# A nanobody interface with an *Emiliania huxleyi* U-box protein

## The starting design and its pose

The starting design was a nanobody (VHH) modelled against a U-box domain-containing protein from *Emiliania huxleyi*, of which the sequence shown may be a single domain.

Target: ERPTEHICPISLQRMIEPVIAADGRTYERTAIQEWFFRGRLDSPCTREQMPHRELVPNHALRVLIRDWAQ

Starting nanobody: QVQLQESGGGLVQTGGSLRLSCKASGRWHVIDVVAWSRQAPGKQREFVASIARKLGGDYYSGSVKGRFTVSRDNAKETVYLQMNDLKPEDSAVYYCAAAKNMLSFWSMDEEDYWGRGTQVTVSS

In silico complex, binder last:
Amino acid sequence: ERPTEHICPISLQRMIEPVIAADGRTYERTAIQEWFFRGRLDSPCTREQMPHRELVPNHALRVLIRDWAQ
Amino acid sequence: QVQLQESGGGLVQTGGSLRLSCKASGRWHVIDVVAWSRQAPGKQREFVASIARKLGGDYYSGSVKGRFTVSRDNAKETVYLQMNDLKPEDSAVYYCAAAKNMLSFWSMDEEDYWGRGTQVTVSS
């Protein structure tokens, strides 16, 4: 069974490009970018406000996700 | 489309507990997430919690985290919201809705998703 941490909280799909948002959570890049594009600045998970829109690649999780399907 | 029906609301004192139910009437397998929202008179609708039907986790607004727990029973095609340590500010009509992903719930103003709801009233 694939760990839930491999699943984007927004898209509910396995992440291909996981990125860390200001709420400390990891999302699929395109999904969190769409969330921001629609005008949301709050956490998709908790609805608490985020201090910024910067996204940082989660390289470690990307490897874990890919290696799971090996 | 999947129709969801809320039930389980009522009057409870501060500190009490209630369990709400959100039951699907067919086509359970075409949805991926169920979300709960609530709305008090004169206030905007707000997100409460969500749970994935199959893949994914559960998530909570900051105001209810640690007090509310969402769960599912796929065989009964039902999602539950266990509400503990209730406070007067939790008084609201509670609604559930289903969607394919959480982008469907980016705006809480979409009336077509939300049904008639179930009233929760927490007295002092």

All structures and outcomes were computed, not measured, with each swap judged by its predicted interface. Numbering runs sequentially along each chain and follows no antibody scheme, and residues belong to the nanobody unless marked as the target's.

CDR3 lay between a target loop and a helix. N101 rested on target S11, and M102 packed against target I10, their backbones sharing a hydrogen bond. L103 met target I10, E34 and W35 and made a backbone hydrogen bond to target R38. W106 covered target W35, R38 and R40, with a backbone hydrogen bond to the last. In CDR1, V33 touched target L12, while in CDR2, L55 met target I7 and Y59 lay against target P9 and C45. The framework placed F47 against target R47 and K65 near the like-charged target R25.

## CDR1 and the CDR3 loop

The first mutant, V33I with K100R and F105L, underperformed the starting design in silico. I33 only grazed target L12, R100 remained peripheral, and L105 gave up a faint contact with target R47. L103 gained packing against target R38, but W106 lost its hydrogen bond to target R40. No single swap could be blamed.

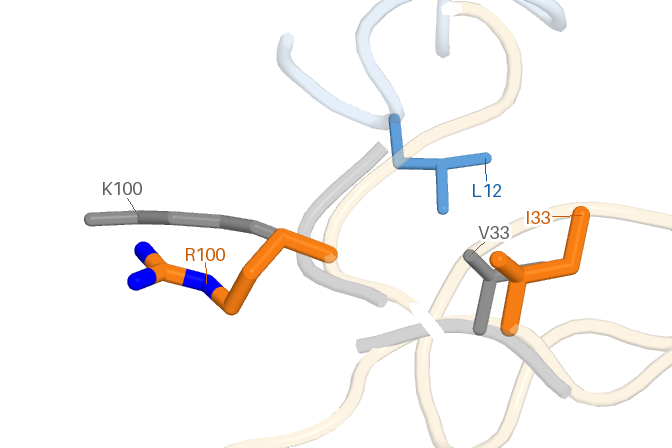
V33I and K100R beside target L12, with old side chains in gray, new ones in orange and target residues in blue. The close-ups each come from a single predicted structure, whose polar contacts are dashed; a bond that most other predictions lack is treated as absent in the text.

D32G alone gave a predicted gain and became the running best. Both residues merely brushed target L12, but N101 now packed against that leucine, and L103 against target R38. Removing a charge or freeing the backbone may have let CDR3 settle closer.

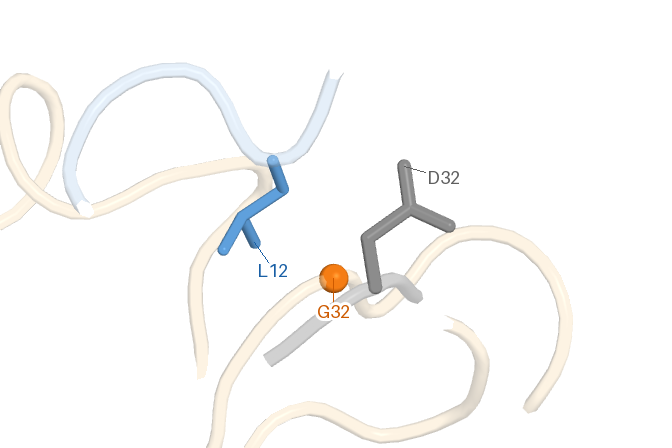
D32G beside target L12.

Adding V33I, F105L and W106L brought a further predicted gain, and all three were carried forward. I33 kept the contact with target L12, and position 105 stayed off the interface. W106 had by then been resting on target R38 and R40, whereas L106 also reached target W35, as did M102. Better cover of that aromatic ring plausibly helped, although W106L was never tested alone.

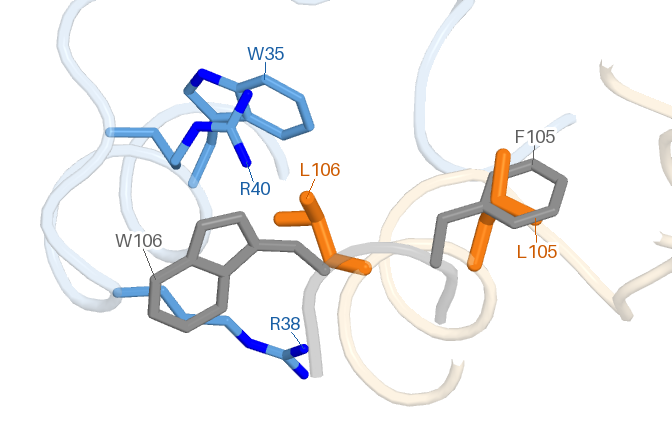
W106L and F105L with target W35, R38 and R40.

## The target helix and neighbouring loops

L103P produced a large predicted loss. Leucine had spanned target I10, E34, W35 and R38, but proline retained only the first and lost the backbone hydrogen bond. A hydrogen bond from S107 to target R38 also disappeared, as did the packing of L106 against target R40, suggesting that the rigid ring disturbed the surrounding loop.

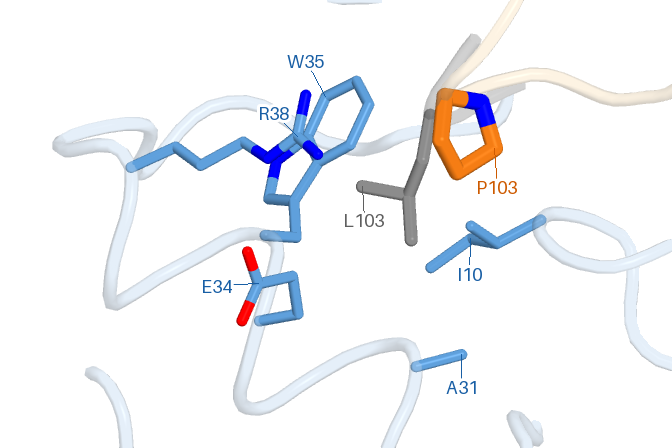
L103P with target I10, A31, E34, W35 and R38.

Together, I33L, G56H and L103M underperformed the running best in silico. L33 still met target L12, and H56 only skimmed target T4. M103 preserved the leucine's packing partners but lacked its backbone hydrogen bond to target R38. A new salt bridge from E110 to that arginine apparently did not compensate.

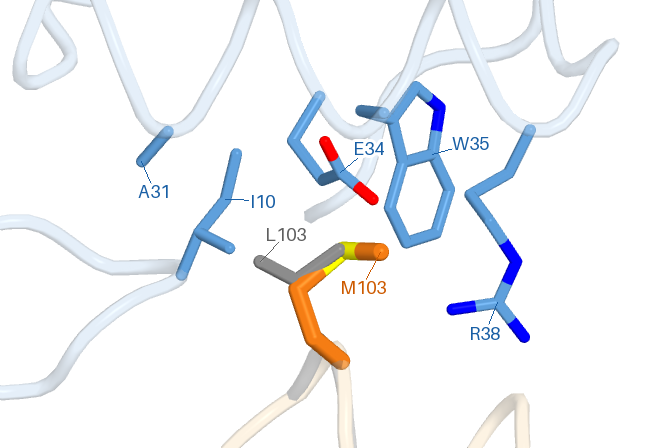
L103M with target I10, A31, E34, W35 and R38.

The mutant carrying G32N, G56N and S107R showed a large predicted loss. N32 gained packing against target L12 and N56 stayed marginal, while R107 replaced serine's hydrogen bond with a positive side chain pressed against target R38. Repulsion was a likely contributor. L103 also lost its hydrogen bond to that arginine, and Y59 left target P9.

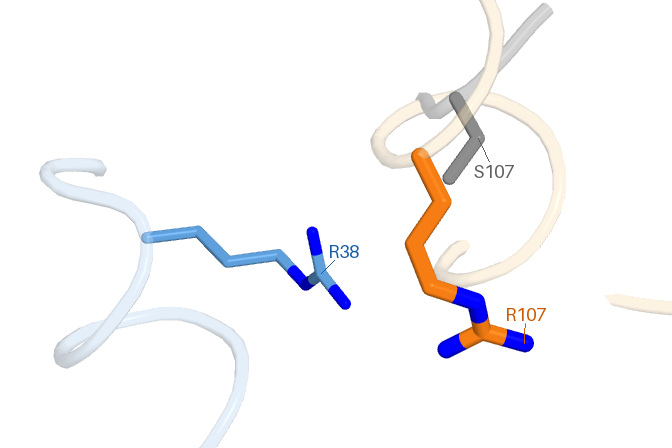
S107R beside target R38.

On its own, L103E underperformed by a wide margin in silico. Glutamate formed a salt bridge with target R38, but it sat near the negative target E34 and surrendered the packing against target I10 and W35. The ion pair seemed a poor exchange for nonpolar contact.

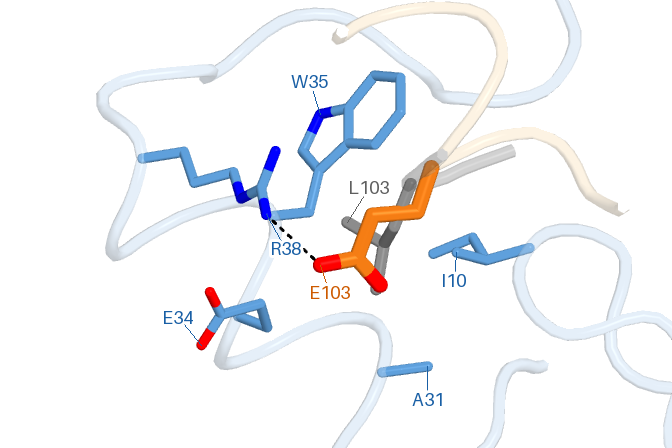
L103E with target I10, A31, E34, W35 and R38.

Combining G32A, G56N and Y59T led to a large predicted loss. Positions 32 and 56 remained at the fringe. T59 held target C45 but no longer reached target P9, perhaps for want of tyrosine's broad ring. Target L12 gained L55 as a partner and lost N101.

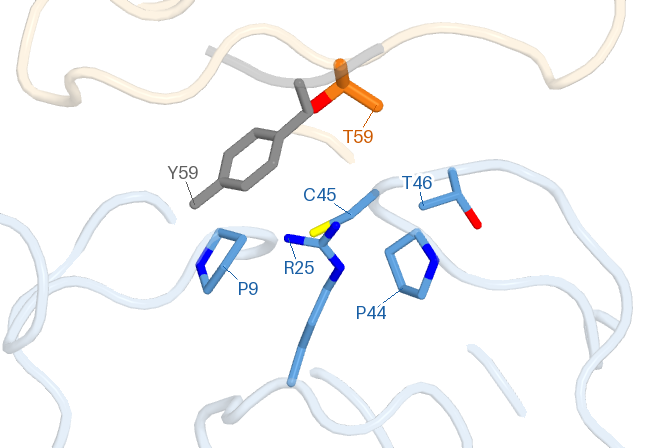
Y59T with target P9, R25, P44, C45 and T46.

L103K gave a large predicted loss. Lysine packed only against target E34, while I33 left target L12 and S107 lost its hydrogen bond to target R38. Since both charges fared badly, this site appeared to favor a nonpolar occupant despite its charged rim.

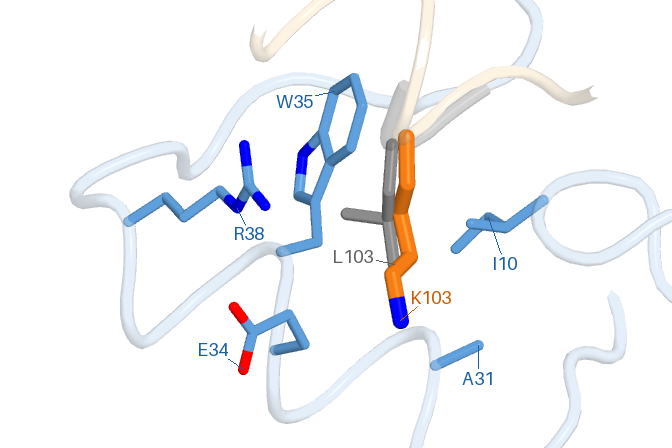
L103K with target I10, A31, E34, W35 and R38.

## CDR2 and CDR3 across the target face

Y59A, M102G and L106V together underperformed heavily in silico, and no reliable pose emerged. All three shortened side chains that had touched the target: Y59 at target P9 and C45, M102 at target I10 and W35, and L106 at target W35, R38 and R40. Lost packing was a reasonable but unconfirmed explanation.

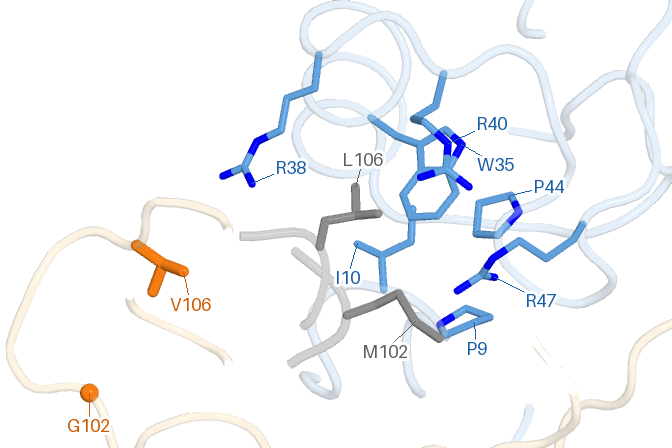
M102G and L106V laid onto the earlier design's pose, with target P9, I10, W35, R38, R40 and P44.

With L55G, Y59W and N101V, the predicted loss was large. L55 had been only lightly engaged, whereas Y59 had rested on target P9 and C45, and N101 on target S11 and L12. The mutant could not be placed with confidence, so its contacts offered no explanation.

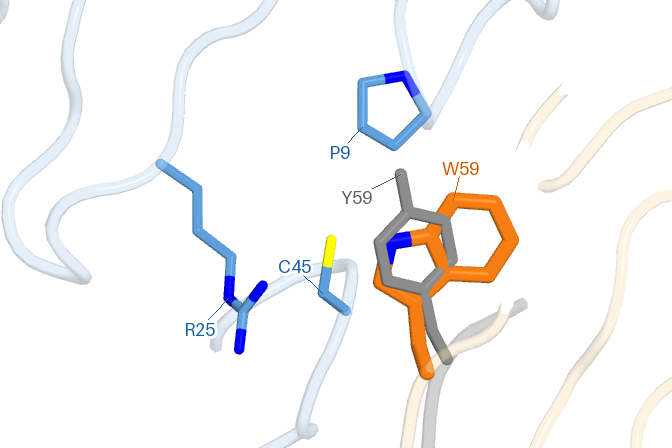
Y59W with target P9, R25 and C45.

The combination of G56N, N101L and S107K underperformed severely in silico, and its placement was uncertain. G56 had only grazed target T4 and I7, but the other swaps replaced the asparagine lying on target S11 and L12 and the serine bonded to target R38. Lysine may have been repelled there, as proposed for arginine.

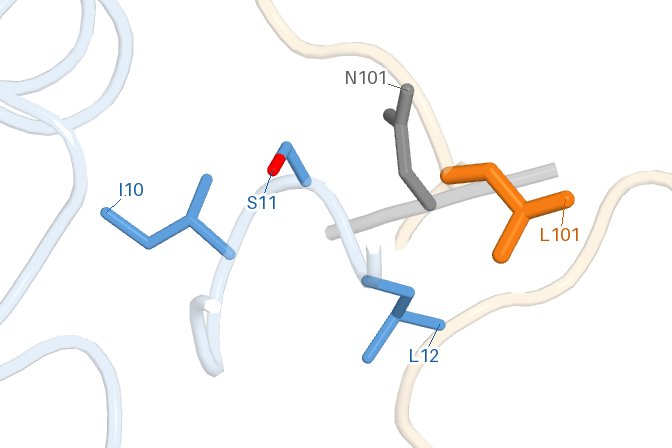
N101L with target I10, S11 and L12.

G56P, Y59H and N101G resulted in a large predicted loss. H59 kept target C45 but not target P9, G101 made only glancing contacts, and I33 left target L12. These changes seemed to outweigh new packing of P56 against target T4 and of M102 against target P44.

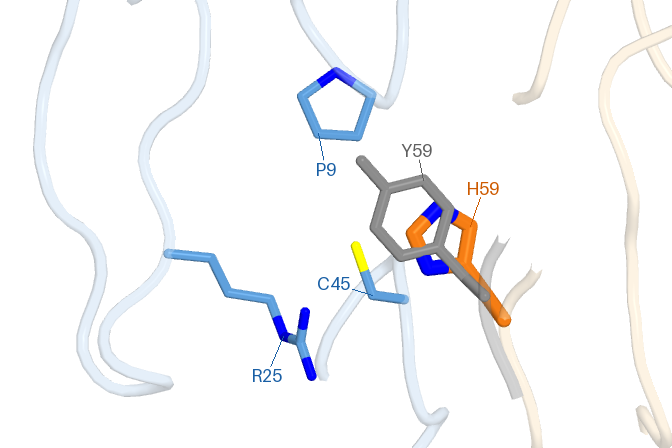
Y59H with target P9, R25 and C45.

A mutant with I33E, L103E and L106N greatly underperformed in silico and yielded no dependable pose. Polar groups replaced three hydrophobic side chains that had collectively covered target I10, L12 and W35. L103E had already been very costly alone, so the share of the other swaps was unknown.

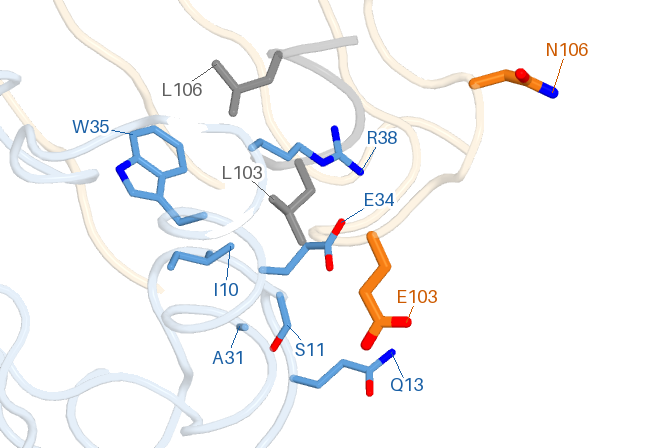
L103E and L106N laid onto the earlier design's pose, with target I10, E34, W35 and R38.

For G32L, L55F and Y59R, the outcome was a large predicted loss. The swaps removed the previously favorable G32, altered the lightly engaged position 55 and took the tyrosine ring away from target P9 and C45. With no trustworthy model of the complex, the cause remained open.

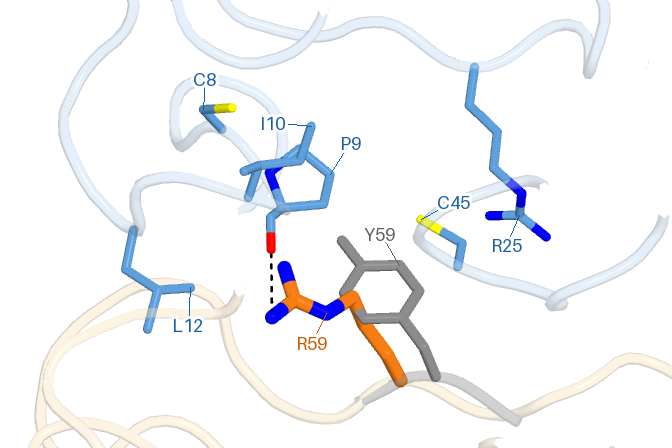
Y59R with target P9, I10, R25 and C45.

I33V, L103F and M108S underperformed in silico. V33 still met target L12, and position 108 had no stable contact in either form. F103 kept the leucine's packing partners and added target A31, but both hydrogen bonds to target R38, from positions 103 and 107, were lost, and N101 left target L12. The larger ring may have displaced the loop.

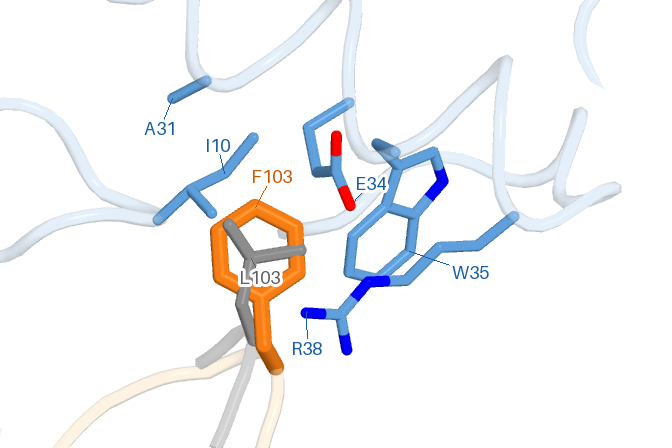
L103F with target I10, A31, E34, W35 and R38.

## CDR2 and the target's N-terminal segment

The mutant combining K54F, G57M and M102L outperformed the running best in silico and replaced it. Neither K54 nor G57 had made stable contact, but F54 now lay against target I7 and L12, and M57 stretched across target T4, I7, P9 and L12. L102 preserved methionine's contacts, including the backbone hydrogen bond, and added target P44.

Nearby, A52 took over from I33 at target L12, L55 formed a backbone hydrogen bond to target T4, and Y59 exchanged target P9 for target R25, which no longer had K65 close by. The wider hydrophobic footprint probably contributed, though the swaps arrived together.

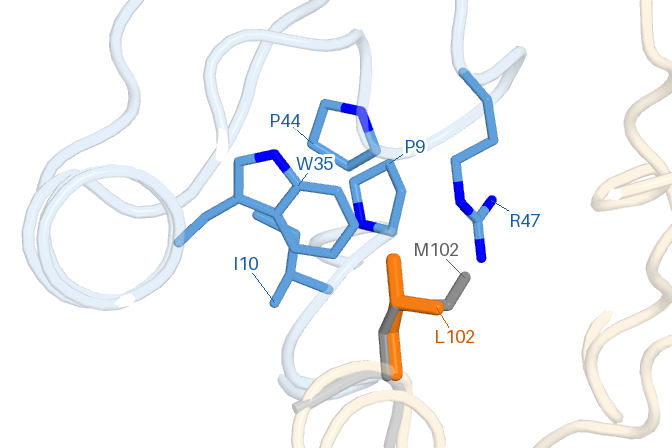
M102L with target P9, I10, W35, P44 and R47.

F54I alone caused a large predicted loss against this new running best. Isoleucine held neither target I7 nor target L12. L55 also lost its hydrogen bond to target T4, M57 left target L12 and Y59 left target R25. Hydrophobicity alone thus seemed insufficient, and the reach and flat shape of phenylalanine may have anchored CDR2.

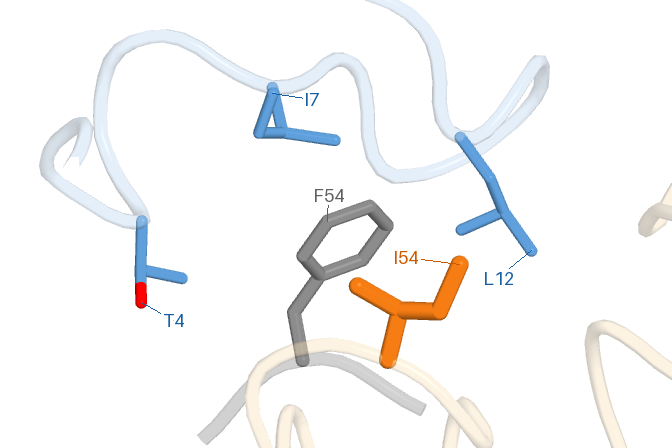
F54I with target T4, I7 and L12.

A52I, L55N and K100R gave a predicted loss. I52 still packed against target L12, which R100, like lysine, only brushed. N55 touched target T4 without the backbone hydrogen bond, and M57 withdrew from target I7, P9 and L12. A shift of CDR2 was plausible but could not be traced to one swap.

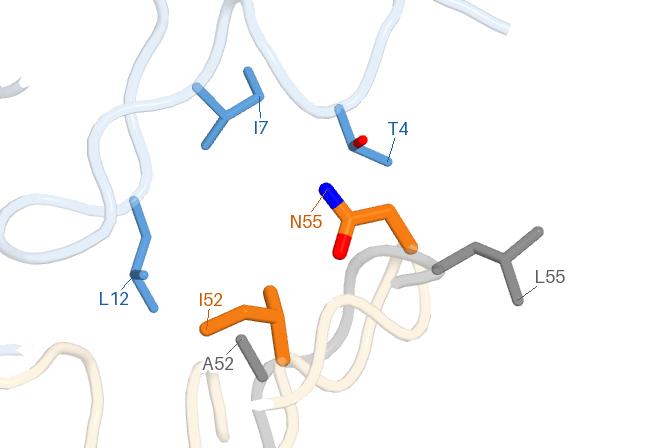
L55N and A52I with target T4, I7 and L12.

## The assembled interface

The best design overall carried D32G, V33I, K54F, G57M, M102L, F105L and W106L. It far outperformed the starting nanobody in silico, and its interface was predicted with confidence.

Final nanobody: QVQLQESGGGLVQTGGSLRLSCKASGRWHVIGIVAWSRQAPGKQREFVASIARFLGMDYYSGSVKGRFTVSRDNAKETVYLQMNDLKPEDSAVYYCAAAKNLLSLLSMDEEDYWGRGTQVTVSS

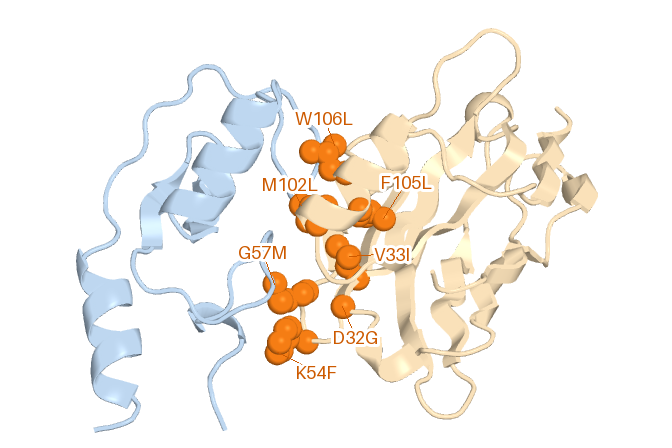
The whole final complex, with the target in pale blue, the nanobody in pale orange and side chains that differ from the start as orange spheres.

The predictions favored a binder that covered two neighbouring hydrophobic patches. Around target I10 and W35, that meant leucines at 102, 103 and 106 in CDR3, with the clearest evidence for L103. Backbone hydrogen bonds to target I10 and R38 accompanied this packing, as did two small, neutral polar residues: S107 bonded to target R38, and N101 against target S11 and L12.

Around target I7, P9 and L12, the predictions favored an aromatic F54, supported by a long, flexible M57 and a small A52, with L55 making a backbone hydrogen bond to target T4. Tyrosine at 59 covered target R25 and C45, although it was only ever replaced alongside other residues. Glycine was preferred to aspartate at 32, and F47, never varied, lay against target T46 and R47.

The clearest changes to avoid were proline or either charge at 103 and isoleucine in place of the ring at 54. On the weaker evidence of combined swaps, the predictions also disfavored a positive charge at 107, replacement of Y59 or N101, and shortening of the side chains at 102 and 106.